The target is a helix-turn-helix conjugative transposon-like domain-containing protein from Paenibacillaceae.

Target sequence (residues cited without a prefix): MENKDDAEMITDRQLLELMQAVRQKDPEAMLQLIQLYKEDIVNISKFIHMPKEDAVSEIILEFLEYIQRSD

Starting antibody Fv (heavy chain H:, light chain L:, each numbered sequentially): VH: EVQLVQSGAEVKKPGESLKISCKGSGYTFMRGAIGWVRQMPGKGLEWMGVIFLLSSFIRYSPSFQGQVTISADKSISTAYLQWSSLKASDTAMYYCARVTLGYEGGSYYMYMDVWGKGTTVTVSS VL: QSVLTQPPSASGTPGQRVTISCSGSSSIDEDDGIYWYQQLPGTAPKLFIYRNNKRPSGVPDRFSGSKSGTSASLAISGLRSEDEADYYCAAFDSSLAAFVFGTGTKVTVL

Predicted structure:
């Protein structure tokens, strides 16, 4: 099984660039960023007391809102 | 290699503010999560909370909610633990640890695999 | 914070088998299971067992974990002087939506 450290070839700089592309409404960048966030979504959902499908939707929505902020 | 470097020891008085740091290197910081753990002198480990760096999602242990602030500056790969007004009971060792995500046998799990050396905080009059 | 209960101490002579119990509740997340951390004096904790019985690379196979119901156990076979440390179980508690550590067990090598 590949762990997160070994599987991650993307750098912090590349992640920041990807987030900027998402702010510029690049749909390919959006899909890529969500794929990178996938494992976090599952683990974050453990901390939220609601049905898993509802928690996942809320987490994705909050993430997209976070990305769109300019700070 | 993966390292977490914590800020130096602090000696403070009750009522003072404090912000201690945990800088990650050797991995993609924003893909990770950072947990904070308190150990009071001669006592056991207490989980304080976690920040997931990509989204800035924060979860506090119920015991620490409202007592501390967890934050990060992604541009310098640094997580923070902060008090607005220290109490003598905040005297402790504070560890940061990288929270690693795993998947095995159809299930996701997470654990703290890399730890900082700790920051000693002493609060006394 | 919810408590995972451990005996405060355990001891053995070199070569013996020492076991440490960890008693929890039904709110412990079965997917994460039980973790065990070793803390040598004056150092940060180190992960020794995850998901009840798995060892990270570099942890000697004389350390083993098990779980039955809400009780878990860490066993150290072939006890060595360098095993003298504090040992903490840990788990994700679903009702608290938080990680919790056990009360800790000091292992002494006689």
């Amino acid at each position: 099984m590949e762990n997160k450290d070994d599987a991650e070839m993307i750098t912090d700089r590349q992640l920041l660039e990807l987030m900027q592309a998402v702010r510029q409404k690049d749909p390919e960048a959006m899909l890529q960023l969500i794929q990178l966030y996938k494992e976090d979504i599952v683990n974050i959902s453990k901390f939220i007391h609601m049905p898993k499908e509802d928690a996942v939707s809320e987490i994705i929505l909050e993430f997209l809102e976070y990305i769109q902020r300019s700070d | 290699e993966v390292q977490l470097v914590q800020s130096g020891a602090e000696v403070k008085k009750p009522g003072e503010s404090l912000k201690i740091s945990c800088k990650g290197s050797g991995y993609t910081f924003m893909r990770g999560a950072i947990g904070w753990v308190r150990q009071m002198p001669g006592k056991g480990l207490e989980w304080m909370g976690v920040i997931f760096l990509l989204s800035s999602f924060i979860r506090y242990s119920p015991s620490f909610q409202g007592q501390v602030t967890i934050s990060a500056d992604k541009s310098i790969s640094t997580a923070y633990l902060q008090w607005s007004s220290l109490k003598a009971s905040d005297t402790a060792m504070y560890y940061c640890a990288r929270v690693t995500l795993g998947y095995e046998g159809g299930s996701y799990y997470m654990y703290m695999d890399v730890w900082g050396k700790g920051t000693t905080v002493t609060v006394s009059s | 914070q919810s408590v995972l209960t451990q005996p405060p101490s355990a001891s053995g002579t070199p070569g013996q088998r020492v076991t440490i119990s960890c008693s929890g509740s039904s709110s412990i997340d079965e997917d994460d299971g039980i973790y065990w951390y070793q803390q040598l004096p004056g150092t940060a904790p180190k992960l020794f067992i995850y998901r009840n019985n798995k060892r990270p690379s570099g942890v000697p196979d004389r350390f083993s974990g098990s779980k039955s119901g809400t009780s878990a156990s860490l066993a150290i076979s072939g006890l060595r002087s360098e095993d003298e440390a504090d040992y903490y179980c840990a788990a994700f508690d679903s009702s608290l939506a938080a990680f919790v550590f056990g009360t800790g067990t000091k292992v002494t090598v006689l």

All structures and binding outcomes here are computed rather than measured.

The call for H:p.Leu54Lys/H:p.Ser56Arg is that predicted binding is sharply down. In the starting design's CDR-H2, H:Leu54 rests against Tyr37 and Phe63, while H:Ser56 hydrogen-bonds to Tyr66. The mutant cannot be placed reliably on the target, so its contacts are unknown. Two long, positively charged side chains probably suit this aromatic surface poorly.

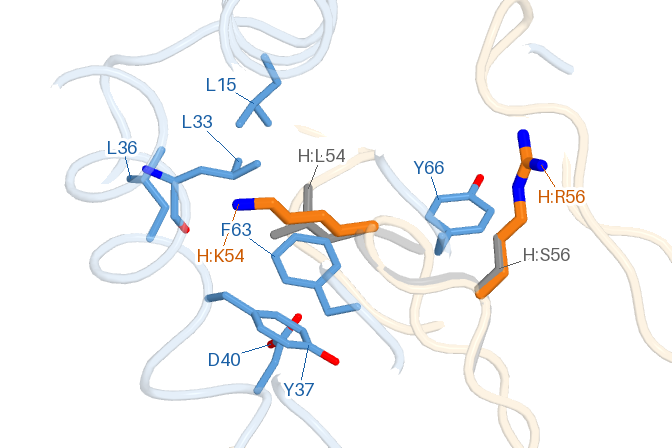
H:p.Leu54Lys/H:p.Ser56Arg is laid onto the earlier pose near Tyr37, Phe63 and Tyr66, with old side chains gray, new ones orange and target residues blue. Here and below, any dashes link polar atoms that lie close in one sampled model; the description keeps to bonds found in a majority of the models.

Predicted binding after H:p.Tyr108Leu/L:p.Phe92Tyr is much weaker. In CDR-H3, H:Leu108 keeps Val42, loses Glu39 and gains a backbone hydrogen bond to Lys46. In CDR-L3, L:Tyr92 still lies against Lys46 and Phe47 and adds a bond to the Lys46 backbone. Packing on Glu39, Asn43 and Phe63 thins elsewhere, perhaps outweighing the new bonds.

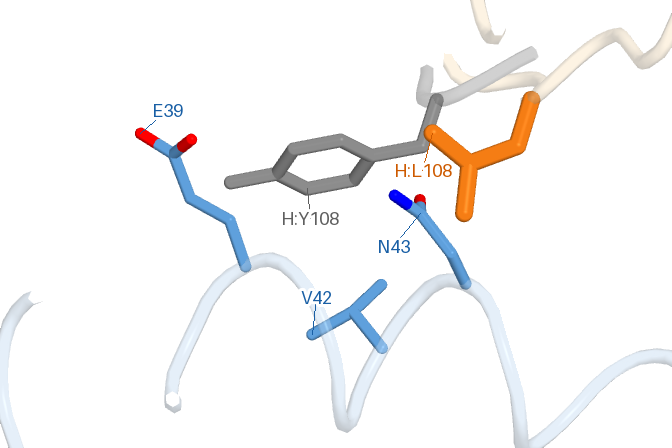
H:p.Tyr108Leu is shown with Glu39, Val42 and Asn43.

As a variant of the working design, H:p.Phe29Tyr/H:p.Phe57Ala is predicted to be a far weaker binder. H:Phe29 in CDR-H1 bonds to Asp12 through its backbone, and H:Phe57 in CDR-H2 covers Ile44 and Phe47. No dependable pose emerges for the mutant. Alanine plausibly leaves that hydrophobic patch uncovered, although the added hydroxyl may also matter.

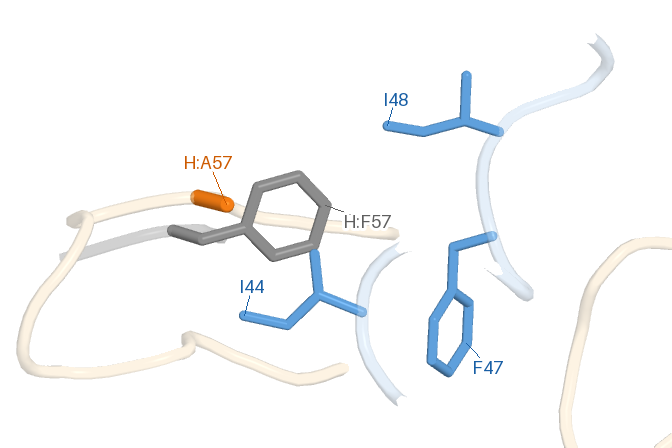
H:p.Phe57Ala is shown with Ile44, Phe47 and Ile48.

For H:p.Tyr27Phe/H:p.Arg31Tyr, the predicted verdict is a greatly impaired binder. Both mutations lie in CDR-H1. H:27 only grazes Asp12 in either form. H:Arg31 pairs with Glu8 and lies along Leu15 and Leu36, whereas tyrosine keeps only Leu36. A broad, rigid ring may fit badly here.

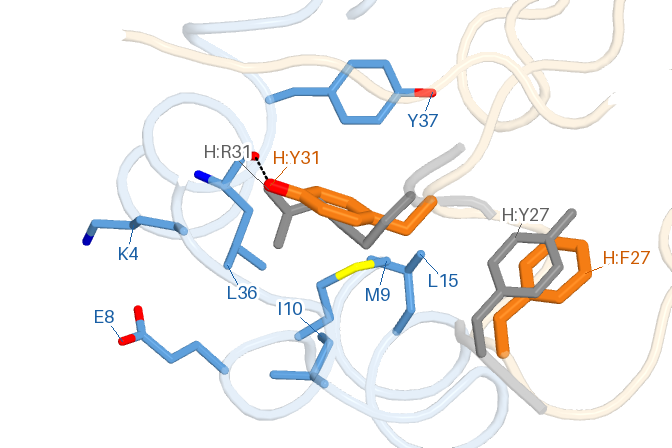
H:p.Tyr27Phe/H:p.Arg31Tyr is shown with Glu8, Leu15 and Leu36.

The call for H:p.Met30Leu/H:p.Gly32Tyr is that predicted binding is up. In CDR-H1, H:Leu30 preserves methionine's contacts with Asp12 and Leu16 and adds Leu15. H:Tyr32 reaches Lys4, where glycine made no lasting contact. Both bury more surface, and either could account for the gain. This mutant becomes the working design.

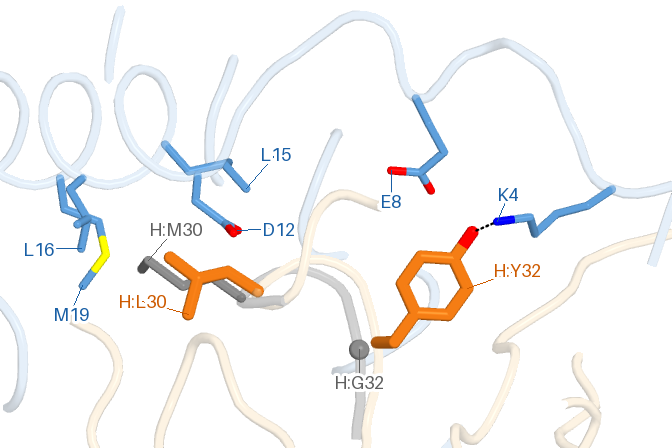
H:p.Met30Leu/H:p.Gly32Tyr is shown with Lys4, Asp12, Leu15 and Leu16.

Predicted binding after H:p.Leu30Arg/H:p.Leu101Phe is much weaker. H:Arg30 forms a salt bridge with Asp12 but gives up the backbone bond to it and the packing on Leu15 and Leu16. Nearby H:Thr28 also loses its hold on Ile10, Thr11 and Asp12. In CDR-H3, H:Phe101 keeps Asn43 and trades Glu39 and Asp40 for Lys4. One exposed ion pair probably cannot repay these losses.

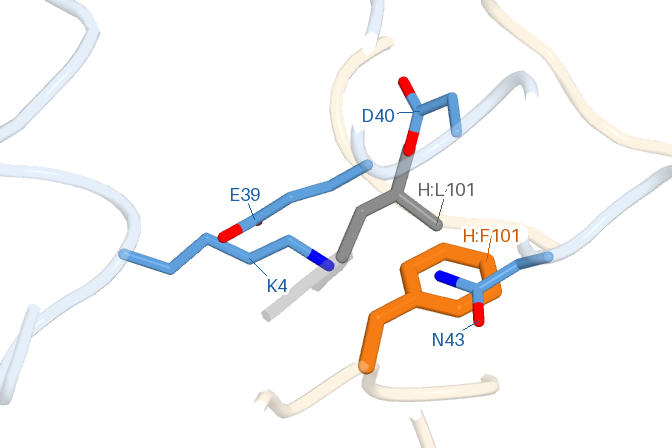
H:p.Leu101Phe is shown with Lys4, Glu39, Asp40 and Asn43.

Relative to the working design, H:p.Leu30Arg/H:p.Leu101Trp is predicted to be a far weaker binder. The pose shifts, and H:Trp101 touches Lys4 and Asn43. H:Arg30 pairs with Asp12 and reaches Met9 and the Ile10 backbone, but again abandons both leucines while H:Thr28 comes loose. The repetition casts suspicion on the arginine, though both mutants also put a ring at H:101.

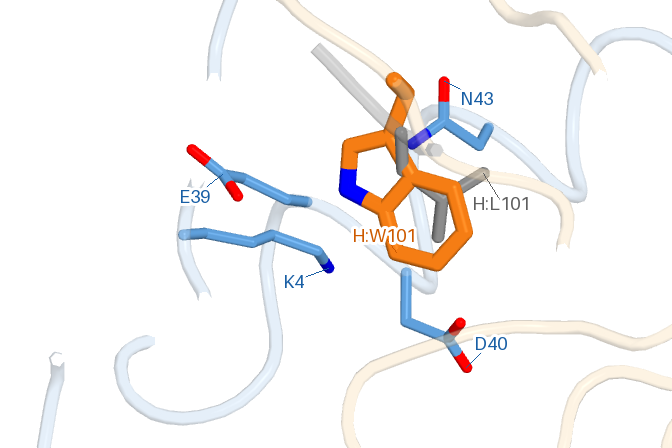
H:p.Leu101Trp is shown with Lys4, Glu39, Asp40 and Asn43, the old binder laid onto the new pose.

For H:p.Phe57Ile/H:p.Leu101Trp, the predicted verdict is an improved binder. H:Ile57 keeps Ile44 and exchanges Phe47 for Ile59 and Glu62. H:Trp101 now packs against Lys4, Glu39 and Asn43 and hydrogen-bonds to Asp40, as an indole can and leucine's side chain cannot. H:Arg31 also pairs with Asp40. Tryptophan is evidently acceptable here, which further implicates H:Arg30 in the preceding loss. Both mutations join the working design, with neither proven responsible alone.

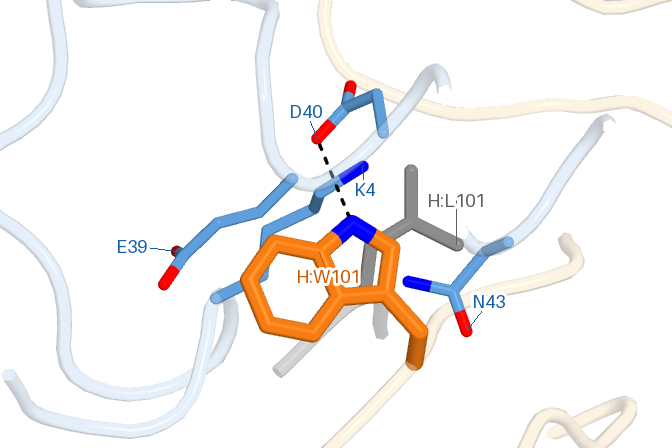
H:p.Leu101Trp is shown with Lys4, Glu39, Asp40 and Asn43.

The call for H:p.Ser56Asn/L:p.Asp32Glu is that predicted binding is up. H:Asn56 stays against Tyr66, though without serine's hydrogen bond. In CDR-L1, L:Glu32 retains the salt bridge to Lys46 and, being one carbon longer, also packs against it. Backbone-to-backbone bonds appear from H:Trp101 to Lys4 and from H:Tyr103 to Glu2, so a better-anchored target N-terminus may contribute. Both mutations are carried forward.

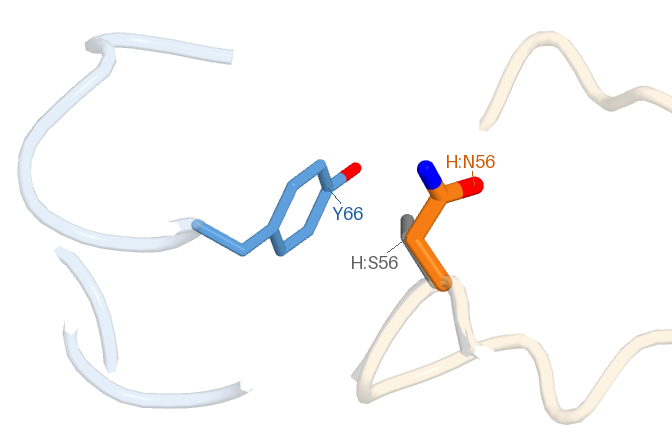
H:p.Ser56Asn is shown with Tyr66.

Predicted binding after H:p.Arg31Lys/H:p.Tyr32Pro is about the same. H:Lys31 keeps the Asp40 salt bridge but loses arginine's other contacts. H:Pro32 gives up tyrosine's packing on Lys4 and hydrogen bonds to Asp5 and Glu8, and the two new backbone bonds vanish. These contacts may matter less than they appear to. The working design stands.

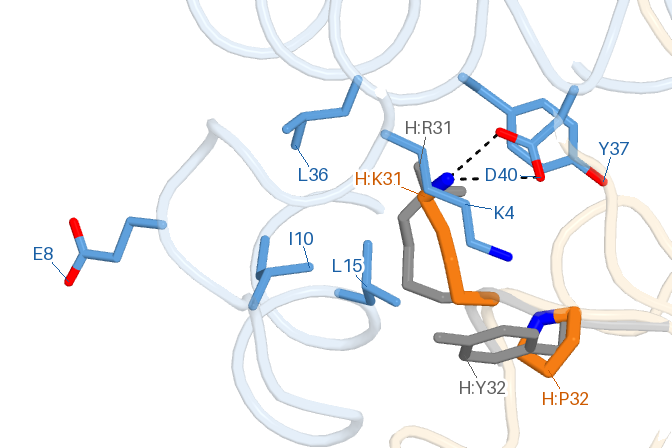
H:p.Arg31Lys/H:p.Tyr32Pro is shown with Lys4, Glu8, Leu36 and Asp40.

As a variant of the working design, H:p.Tyr109Gln/L:p.Ala97Thr is predicted to be an equally effective binder. H:Tyr109 in CDR-H3 merely brushes Asn3 and Asn43, and glutamine touches Met1 instead. In CDR-L3, L:Thr97 meets Phe47 and His49 just as alanine does. Both positions seem peripheral, and neither mutation is retained.

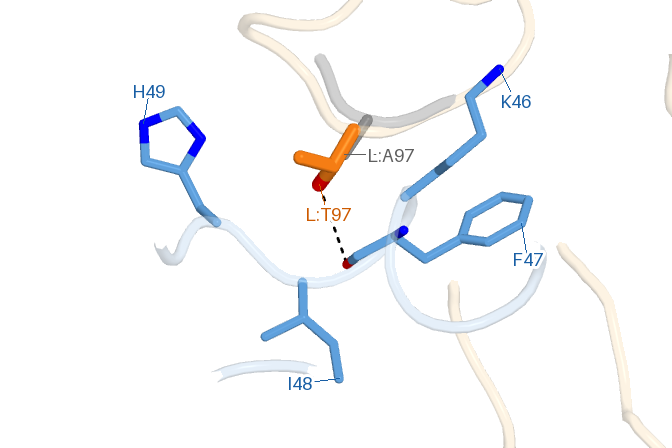
L:p.Ala97Thr is shown with Phe47 and His49.

For H:p.Tyr103Trp/L:p.Ala97Arg, the predicted verdict is an equivalent binder. H:Trp103 in CDR-H3 loses packing on Glu2 but keeps the backbone bond, which needs no particular side chain. L:Arg97 maintains Phe47 and His49 and adds a bond to the Lys46 backbone, while H:Tyr108 loses its bond to Glu39. Gains and losses may cancel, and the working design is unchanged.

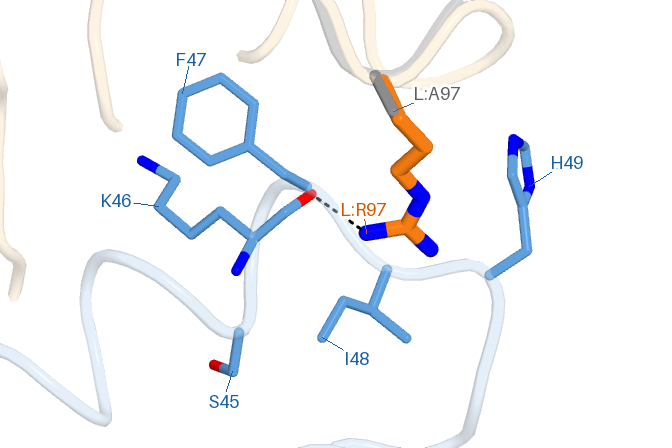
L:p.Ala97Arg is shown with Lys46, Phe47 and His49.

The call for H:p.Phe29Pro/H:p.Leu54Thr is that predicted binding is sharply down. Proline has no backbone amide hydrogen to donate, and the bond from H:29 to Asp12 disappears, along with that from H:Leu30. H:Thr54 still touches Tyr37 and Phe63 but misses Leu15 and Met19, which leucine reaches in the working design. A distorted CDR-H1, an underfilled hydrophobic patch, or both could be responsible.

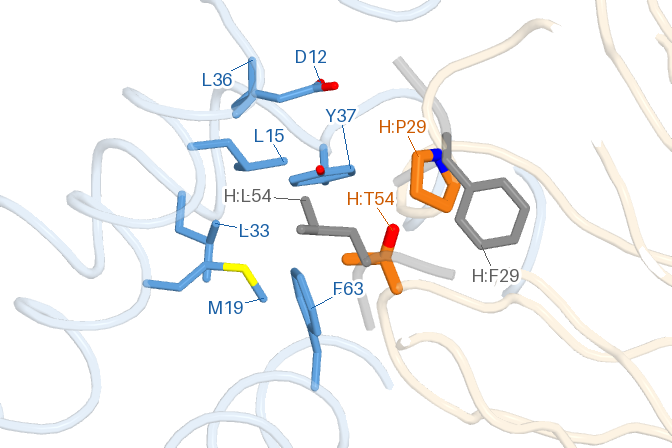
H:p.Phe29Pro/H:p.Leu54Thr is shown with Asp12, Leu15, Met19, Tyr37 and Phe63.

Predicted binding after H:p.Arg31Val/H:p.Tyr108Leu is about the same. H:Val31 packs on Lys4 and Leu15 without the Asp40 salt bridge, so charge seems dispensable here. Even the backbone bonds from H:Phe29 and H:Leu30 to Asp12 lapse. H:Leu108 keeps tyrosine's packing and swaps the Glu39 hydrogen bond for a backbone bond to Lys46. This tolerance hints that L:Tyr92 caused the second mutant's loss, although the background differs. The working design stays.

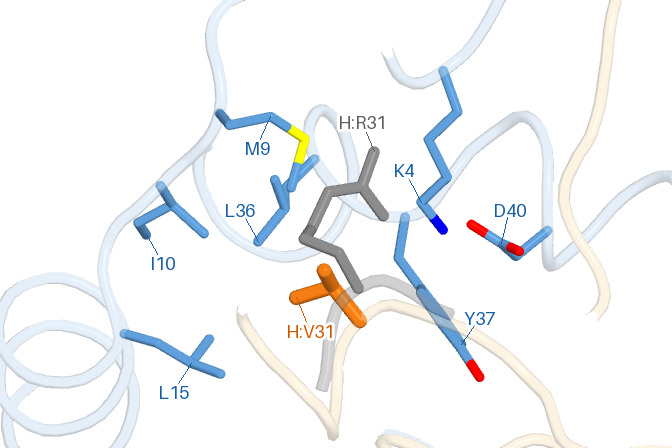
H:p.Arg31Val is shown with Lys4, Leu15 and Asp40.

Relative to the working design, H:p.Asn56Phe/L:p.Ala97Gln is predicted to be a weaker binder. H:Phe56 still lies against Tyr66, L:Gln97 adds bonds to the Phe47 and Ile48 backbone, and H:Tyr108 loses its bond to Glu39. These contacts do not explain the decline. Since L:97 has accepted both threonine and arginine, the bulky H:Phe56 is the likelier cause.

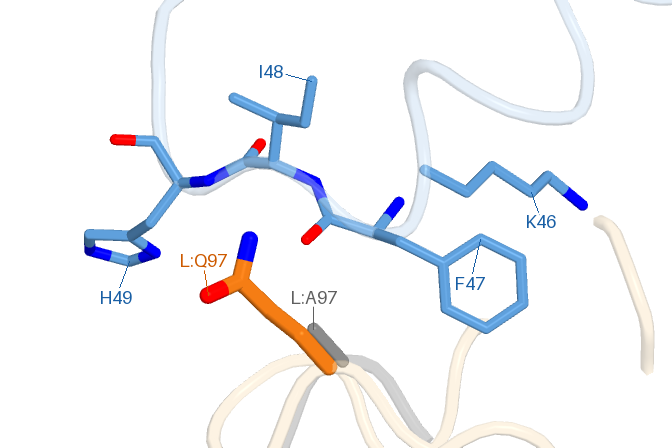
L:p.Ala97Gln is shown with Phe47, Ile48 and His49.

The best design overall carries H:p.Met30Leu/H:p.Gly32Tyr/H:p.Ser56Asn/H:p.Phe57Ile/H:p.Leu101Trp/L:p.Asp32Glu and is predicted to bind far better than the start, with a confidently modelled interface.

Its sequence: VH: EVQLVQSGAEVKKPGESLKISCKGSGYTFLRYAIGWVRQMPGKGLEWMGVIFLLSNIIRYSPSFQGQVTISADKSISTAYLQWSSLKASDTAMYYCARVTWGYEGGSYYMYMDVWGKGTTVTVSS VL: QSVLTQPPSASGTPGQRVTISCSGSSSIDEDEGIYWYQQLPGTAPKLFIYRNNKRPSGVPDRFSGSKSGTSASLAISGLRSEDEADYYCAAFDSSLAAFVFGTGTKVTVL

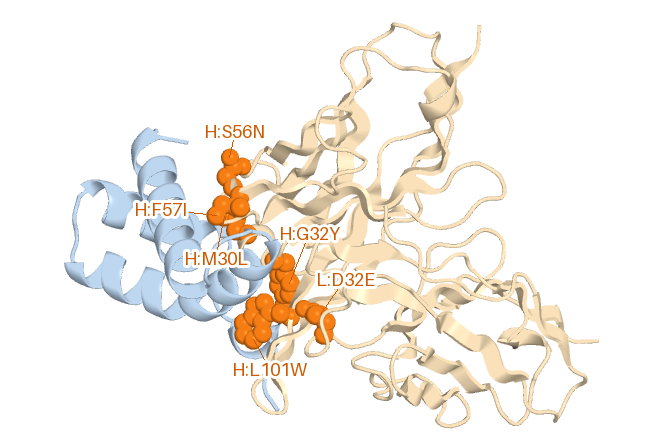
The final complex shows the target in pale blue, the binder in pale orange and the side chains that differ from the start as orange spheres.

The predictions favor hydrophobic cover for this target's helices: leucines at H:30 and H:54 over Leu15, Leu16, Met19, Tyr37 and Phe63, and isoleucine at H:57 against Ile44 and Ile59. Phe47 is enclosed by nonpolar groups including H:Trp47, H:Phe52, H:Met110 and L:Phe92. At the more polar sites, they favor tryptophan at H:101 between Lys4 and Asp40, acidic residues at L:29 and L:32 beside Lys46, and a small polar residue at H:56 by Tyr66. H:31, H:32, H:103, H:109 and L:97 allow more variety.

Because every mutation was tested with a partner, the cautions are inferences. The predictions argue against charge at H:30 or H:54, shrinking H:54 or H:57, replacing H:Phe29 or L:Phe92, and large side chains at H:56 or a ring at H:31. Above all, they disfavor giving up hydrophobic packing for an extra salt bridge or hydrogen bond.